# Fitting a minibinder to the bacterial UPF0102 protein GH147_06045

Target, UPF0102 protein GH147_06045: MSNKRINLGRKGEDISVKFLKKQGYKIMERNYRCSLGEIDIVAKDKNILCFVEVKTRKTKEYGLPEEAIDGHKQKKLAKVALVYLKEKKIYKQDLRFDVVSVYSNHIELIKDAFIVNTDYAY

Starting binder, 68 residues: MSRRRYDLDSDVDAVAAYLLLRFKERGEIDHGEFARFADMLFDADDDEAAERIIRELAAVVERRRRRR

Predicted structure:
């Protein structure tokens, strides 16, 4: 007897982990949660600690920047990431935010996926 | 003794956290500066304190950009 039901979101995350491993990432943690939110995957790309967001979609939507993480989500992820670093006492690591986008039979890795925000006049 | 509960509740805290991580990611602050500012943000009691942290962080980055 087999279970043929596959949750697309879970499949997308499982695919993303497998893909990241094939790209040479070392998976440090999945589904990290704190009171401020969650991070889908924490992984290392060589000596860079990466906070990875998994985006699962049925189709590629025309006209929308599917690769970007909006400003509100970026700030939320930043708070959660900072809590993660404090809890794990990680002070001497290079950091990066990445996105894995999964749609149909396509998977894309977007390294350094946070938009550079010069609106803060810095 | 630290009693911070790792609580970054406000929009100003979110901006500070974002800038701190972005400057670190871009290599515009070093590990020591990152650790110092992170601790300051976790110890901040209100939005005014977080805003001061943002200003100080910006000043450090500006001085680093001007060094030869």
């Amino acid at each position: 007897m087999s279970n043929k039901r596959i949750n697309l979101g879970r499949k997308g995350e499982d695919i993303s982990v497998k893909f990241l491993k094939k790209q040479g990432y070392k998976i440090m943690e999945r589904n990290y949660r704190c009171s401020l939110g969650e991070i889908d995957i924490v992984a290392k790309d060589k000596n860079i600690l990466c906070f990875v967001e998994v985006k699962t979609r049925k189709t590629k939507e025309y006209g929308l920047p599917e690769e970007a993480i909006d400003g509100h989500k970026q700030k939320k992820l930043a708070k959660v990431a900072l809590v993660y670093l404090k809890e794990k006492k990680i002070y001497k690591q290079d950091l990066r935010f990445d996105v894995v986008s999964v749609y149909s039979n396509h998977i894309e890795l977007i390294k350094d996926a946070f938009i550079v925000n010069t609106d803060y006049a810095y | 003794m630290s009693r911070r509960r790792y609580d970054l509740d406000s929009d100003v805290d979110a901006v500070a956290a974002y800038l701190l991580l972005r400057f670190k990611e871009r290599g515009e602050i070093d590990h020591g500066e990152f650790a110092r500012f992170a601790d300051m943000l976790f110890d901040a009691d209100d939005d005014e304190a977080a805003e001061r942290i943002i200003r100080e962080l910006a000043a450090v980055v500006e001085r680093r950009r001007r060094r030869r």

The site centres on a target helix that presents nonpolar A78, L82 and L85 among the lysines K75, K79 and K86. Nearby lie the target's Y91 loop, strand residues L95 and F97, and an aromatic tail. The binder meets this surface mainly with the first two of its three helices.

All structures and outcomes here are computed predictions, untested by experiment. Each variant is made from, and compared with, the best design so far, called the baseline.

## The polar rim

The predicted binding outcome for L19F/E25K/D39S is a loss against the starting baseline. On helix 1, K25 turns a like-charge encounter with target D112 into a salt bridge. However, binder F19 loses leucine's packing against target Y120 and Y122, and S39 on helix 2 gives up the salt bridge to target K86. These losses probably outweigh the new charge pair.

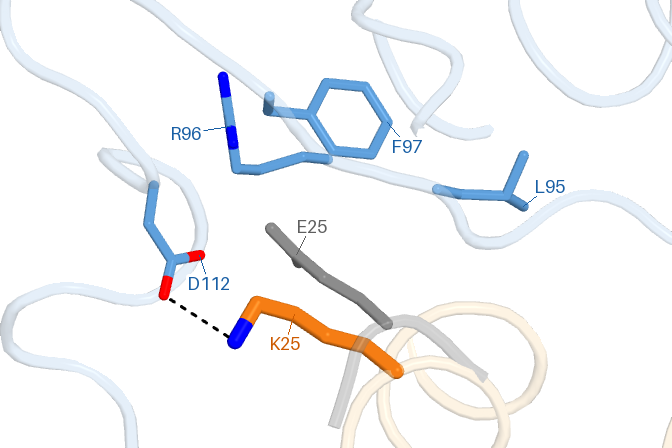
E25K beside target R96 and D112, with the old side chain gray, the new one orange and target residues blue. Throughout, dashed lines are the polar contacts of just the one model drawn; the text goes by what most predictions agree on, which may be fewer bonds.

D7G/V12I/K24G leaves the binder's modelled hold looser. Binder positions 7 and 12 make no lasting contact before or after. K24, on helix 1, forms a salt bridge with target D94 and a hydrogen bond to the backbone of target Q93. Glycine keeps neither, which may explain the decline.

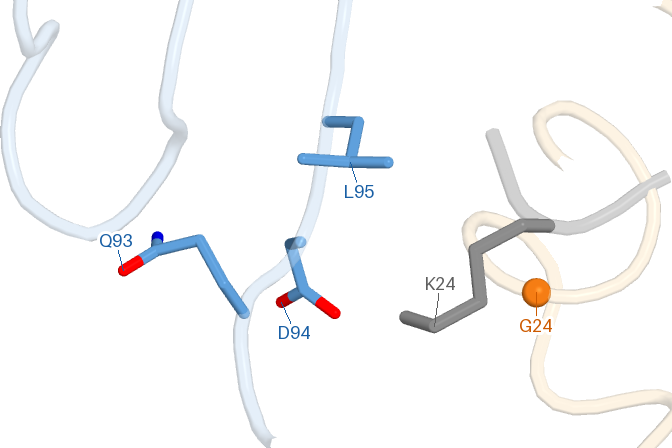
K24G beside target Q93, D94 and L95.

## The nonpolar patch around target L82

The L21P/F34Q/I54V variant is predicted to be a far worse binder, with no reliable placement on the target. In the baseline, binder L21 lies against target A78, L82 and F97, binder F34 against target L82 and L85, and binder I54 against target Y122. Proline could disrupt helix 1, while glutamine brings a polar amide to a greasy surface.

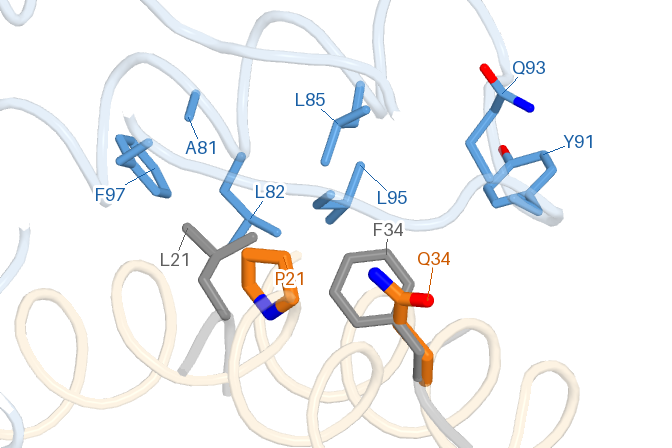
L21P/F34Q laid onto the baseline pose, near target L82, L85 and F97.

Checked in silico, L20K/F23Y/R65Q looks like a large downgrade and yields no dependable complex. Binder L20 rests on target L82, so lysine plausibly puts a charge where water is scarce. The other swaps may contribute, since binder F23 packs against target Y122 and binder R65 grazes it.

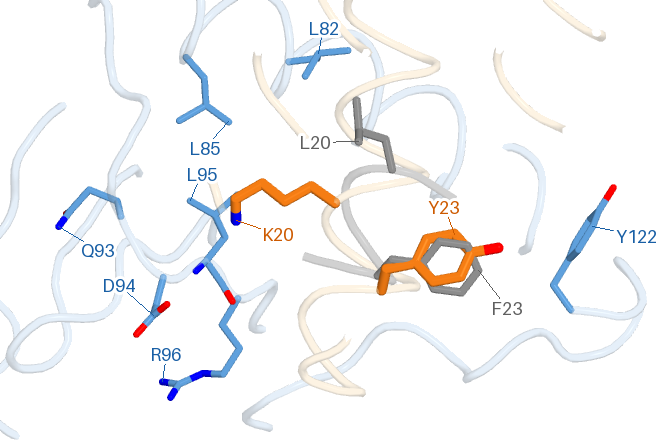
L20K/F23Y laid onto the baseline pose, near target L82 and Y122.

For L21A/E25Y/I54M, the computed outcome is a large loss, and the binder's position is again uncertain. Alanine suits a helix but is probably too short to fill the space binder L21 occupies between target A78, L82 and F97. Its effect cannot be separated from the swaps facing target R96 and Y122.

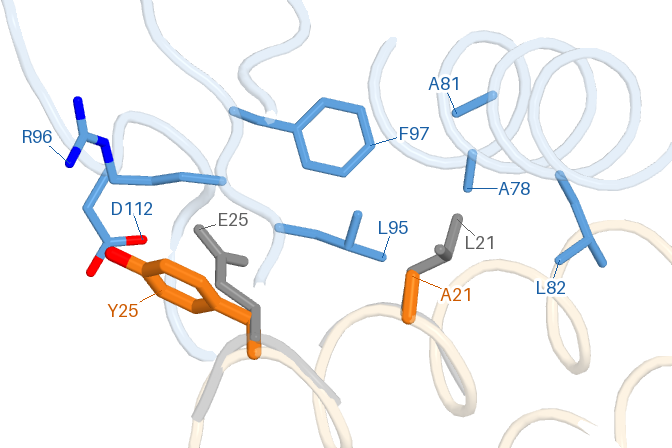
L21A/E25Y laid onto the baseline pose, near target L82, R96 and F97.

S10E/A38V makes the predicted hold tighter. On helix 2, A38 only brushes target L82, whereas the larger valine reaches target K86 and Y91. Binder loop position 10 merely trades a glancing contact with target K79 for one with H72, so added packing is the likelier cause. Both swaps enter the baseline.

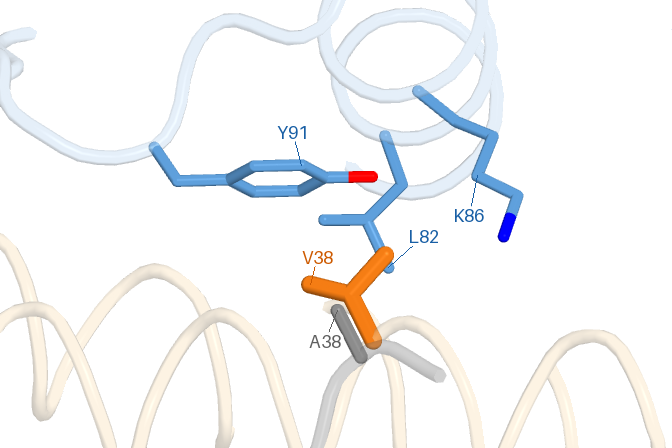
A38V among target L82, K86 and Y91.

The Y6K/F34Q/V38S variant is expected to bind far worse, and no trustworthy pose emerges. Binder Y6 has no stable contact in this baseline, but F34 and V38 together cover target L82, L85, K86, Y91 and L95. Making both polar probably dismantles the nonpolar face of helix 2.

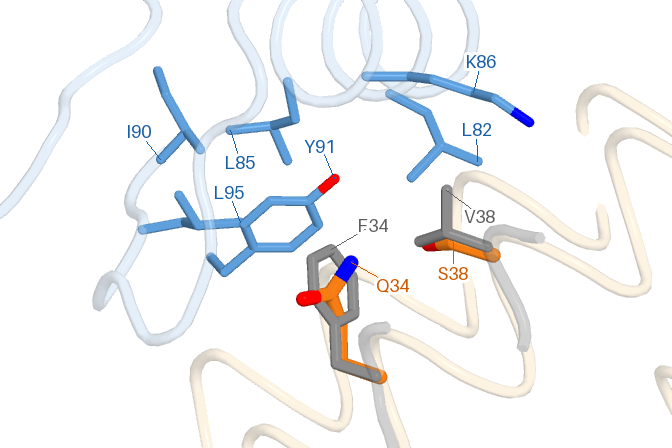
F34Q/V38S beside target L82, L85, K86 and Y91.

## The lysines and the flanks of the site

In silico, A14E/D39L/F42Y looks like a large downgrade. Binder E14 and D13 gain salt bridges to target K76 and K79, respectively. On helix 2, however, L39 replaces the salt bridge to target K86 with simple packing, and Y42 loses phenylalanine's contacts with target L82 and V83. The new charge pairs apparently cannot compensate.

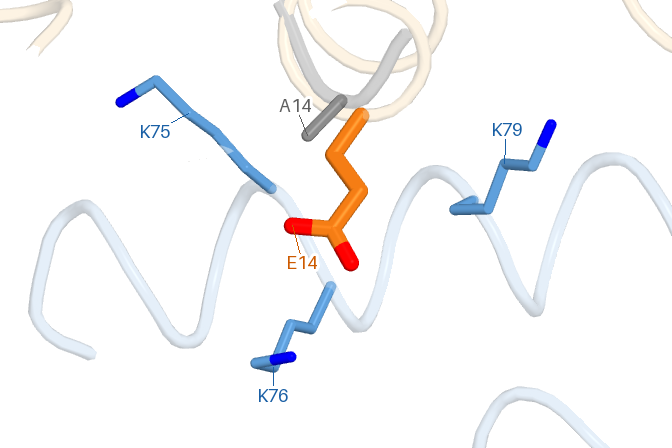
A14E near target K75, K76 and K79.

The predicted outcome for D13E/E25S/A35E is a gain. Binder E13, one methylene longer than aspartate, turns a marginal contact with target K79 into a salt bridge. Binder S25 removes a negative charge near target D112 and sits against target L95, while binder E35 preserves packing with target Y91. Better charge matching is a reasonable explanation, and all three swaps carry forward.

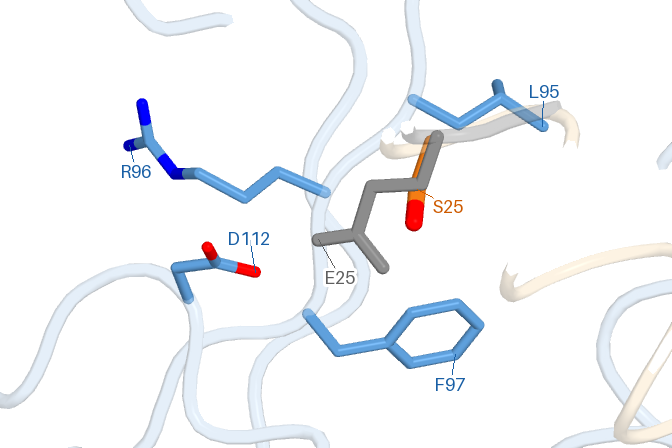
E25S beside target L95, R96 and D112.

V15E/R22V leaves the modelled hold about as it was. On helix 1, position 15 exchanges packing against target K75 and Y120 for a salt bridge to K75, and position 22 moves from target V116 to F114. The trades seem to cancel, and the baseline stands.

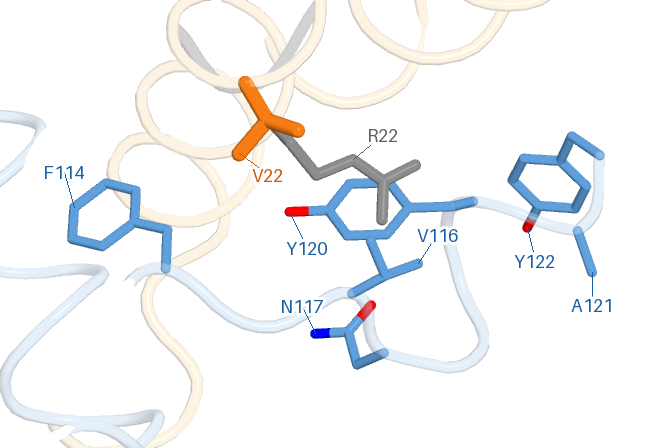
R22V near target F114 and V116.

## The target's Y91 loop and the adjoining pocket

The E35F/R65A variant is computed to be a far worse binder. Binder F35 reaches target I90 and Y91, but its helix 2 neighbours H31 and F34 lose their packing against that tyrosine, suggesting that the new ring crowds them out. On helix 3, A65 also forfeits arginine's hydrogen bond to the backbone of target Y122.

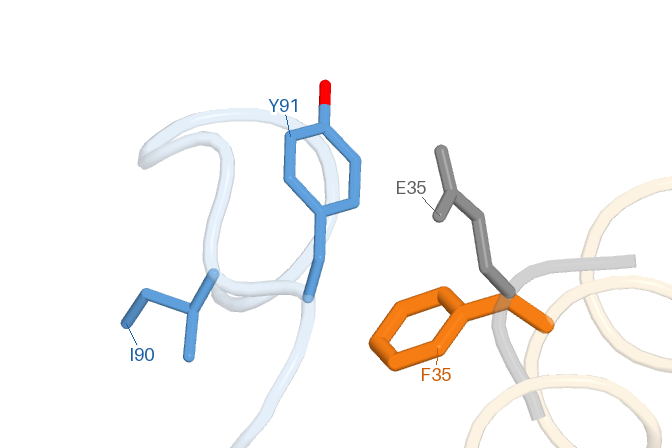
E35F beside target I90 and Y91.

Modelled against the baseline, L19M/K24G/H31P looks like an upgrade. The pose shifts, and binder G24 bonds backbone to backbone with target K92, replacing lysine's contacts with target Q93 and L95. Binder P31 keeps packing against target Y91 but loses histidine's hydrogen bond, while binder M19 stays on target Y120. The binder's Y6 and L8 now reach target G71, as its A17 draws back from target A78 and L82.

K24G also appears in an earlier, losing variant, so context seems to matter: here its partners differ, and the salt bridge to target D94 is already absent. All three swaps join the baseline.

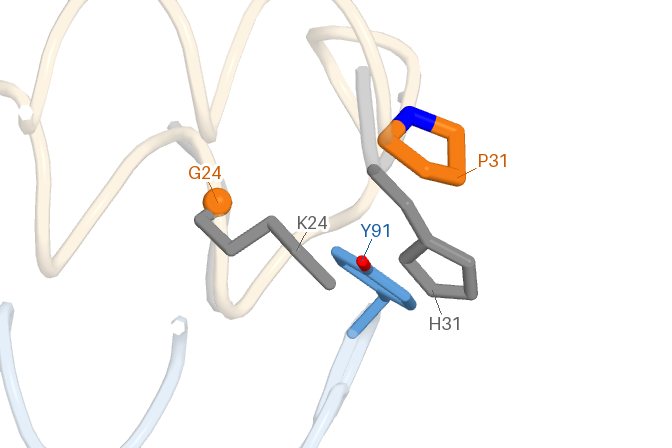
K24G/H31P near target Y91, with the old binder laid onto the new pose.

For A17R/S25D/A58I, the predicted outcome is a large loss, with no credible bound arrangement. Arginine at binder position 17 would bring bulk and positive charge close to target K79 and L82. Binder S25 now hydrogen-bonds to the backbone of target Q93, and aspartate may disturb that fit. Binder A58 has no regular contact to lose.

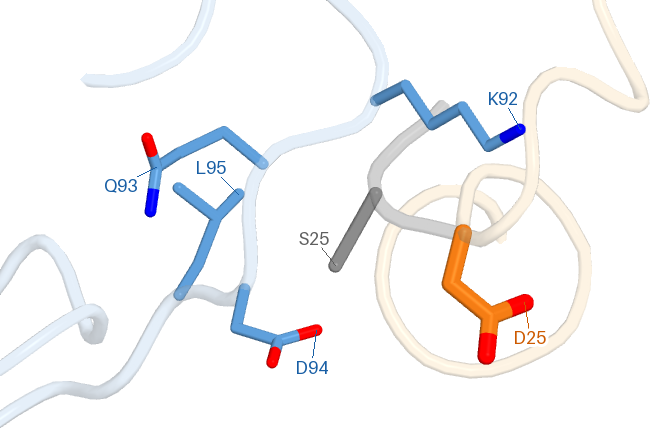
S25D laid onto the baseline pose, beside target Q93, D94 and L95.

L21F/P31R leaves the computed hold far looser. Binder F21 reaches target F51 and L85 but leaves A78, while binder R31 stays against target Y91. Meanwhile, binder Y18 and F34 lose packing with target Q74 and Y91, and binder E35 loses a salt bridge to target K89. The larger residues may pry their neighbours away.

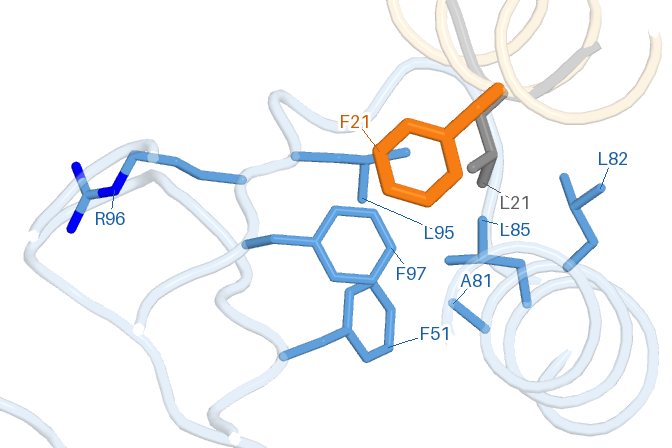
L21F among target F51, L82, L85, L95 and F97.

The A17I/P31L/F34I variant is predicted to bind far worse and cannot be placed with confidence. Isoleucine may be too bulky at binder position 17, and at 34 it probably cannot span target L82, L85 and Y91 as a flat ring does. Replacing binder P31 alters another partner of that tyrosine.

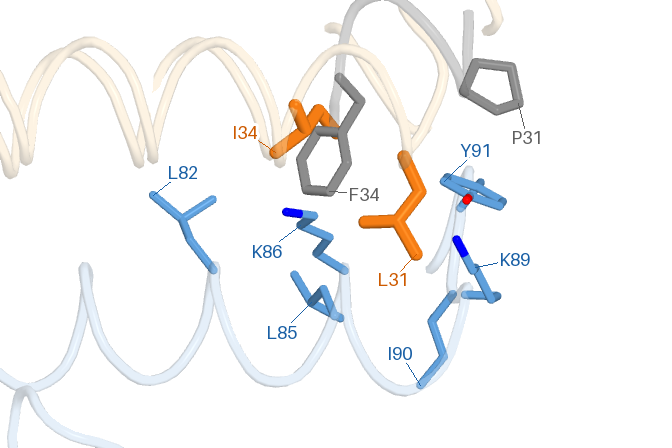
P31L/F34I laid onto the baseline pose, near target L82, L85 and Y91.

Checked computationally, L21H/G24A/E35S looks like a downgrade. Binder H21 hydrogen-bonds to the backbone of target A78 but loses target F97, and its polar ring probably suits the pocket poorly. Binder S35 gives up the salt bridge to target K89 and the contacts with target Y91. Binder A24 keeps the backbone bond to target K92, making it a less likely cause.

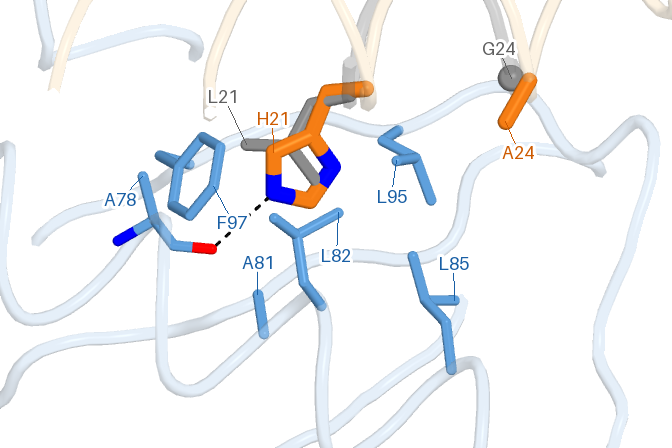
L21H/G24A near target A78, L82, L95 and F97.

## The periphery

The expected outcome for V12P/R55D is a wash. Neither binder position, on helices 1 and 3, consistently touches the target before or after. Binder L8 loses its packing against target G71, Q74 and K75, while binder L21 gains target V116. The baseline is kept.

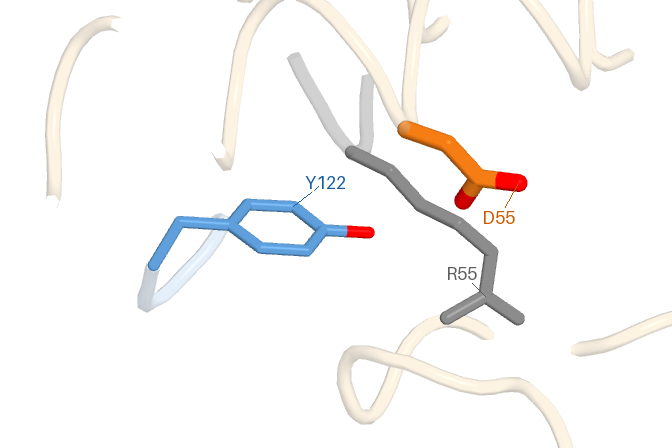
R55D shown with target Y122.

## What the target wants from a binder

The best design combines S10E/A38V, D13E/E25S/A35E and L19M/K24G/H31P. It has a confidently modelled interface and is predicted to bind far better than the start.

Final binder: MSRRRYDLDEDVEAVAAYMLLRFGSRGEIDPGEFERFVDMLFDADDDEAAERIIRELAAVVERRRRRR

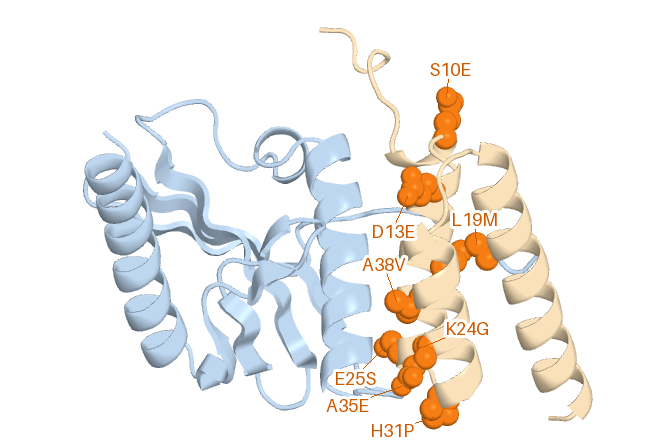
The final complex, with the target pale blue, the binder pale orange and side chains that differ from the start as orange spheres.

The predictions favor a closely fitted nonpolar centre, in which binder L20, L21, F34 and V38 surround target L82. Position 21 appears to need leucine's size and shape, and position 34 its aromatic ring, since every variant replacing either fares worse. Binder Y18 extends the patch toward target Q74 and F97.

Around that centre, they favor acidic side chains facing lysines: binder D11, E13, E35 and D39 pair with target K75, K79, K89 and K86, respectively. Along the target's Y91 to Q93 loop, they favor compact residues, with binder G24 and S25 making backbone hydrogen bonds and P31 resting on the tyrosine.

Because the swaps come in groups, each preference remains an inference. The predictions argue against polar residues in the centre, added bulk at binder positions 17, 21 and 35, an acid at 25, and new salt bridges bought at the cost of central packing.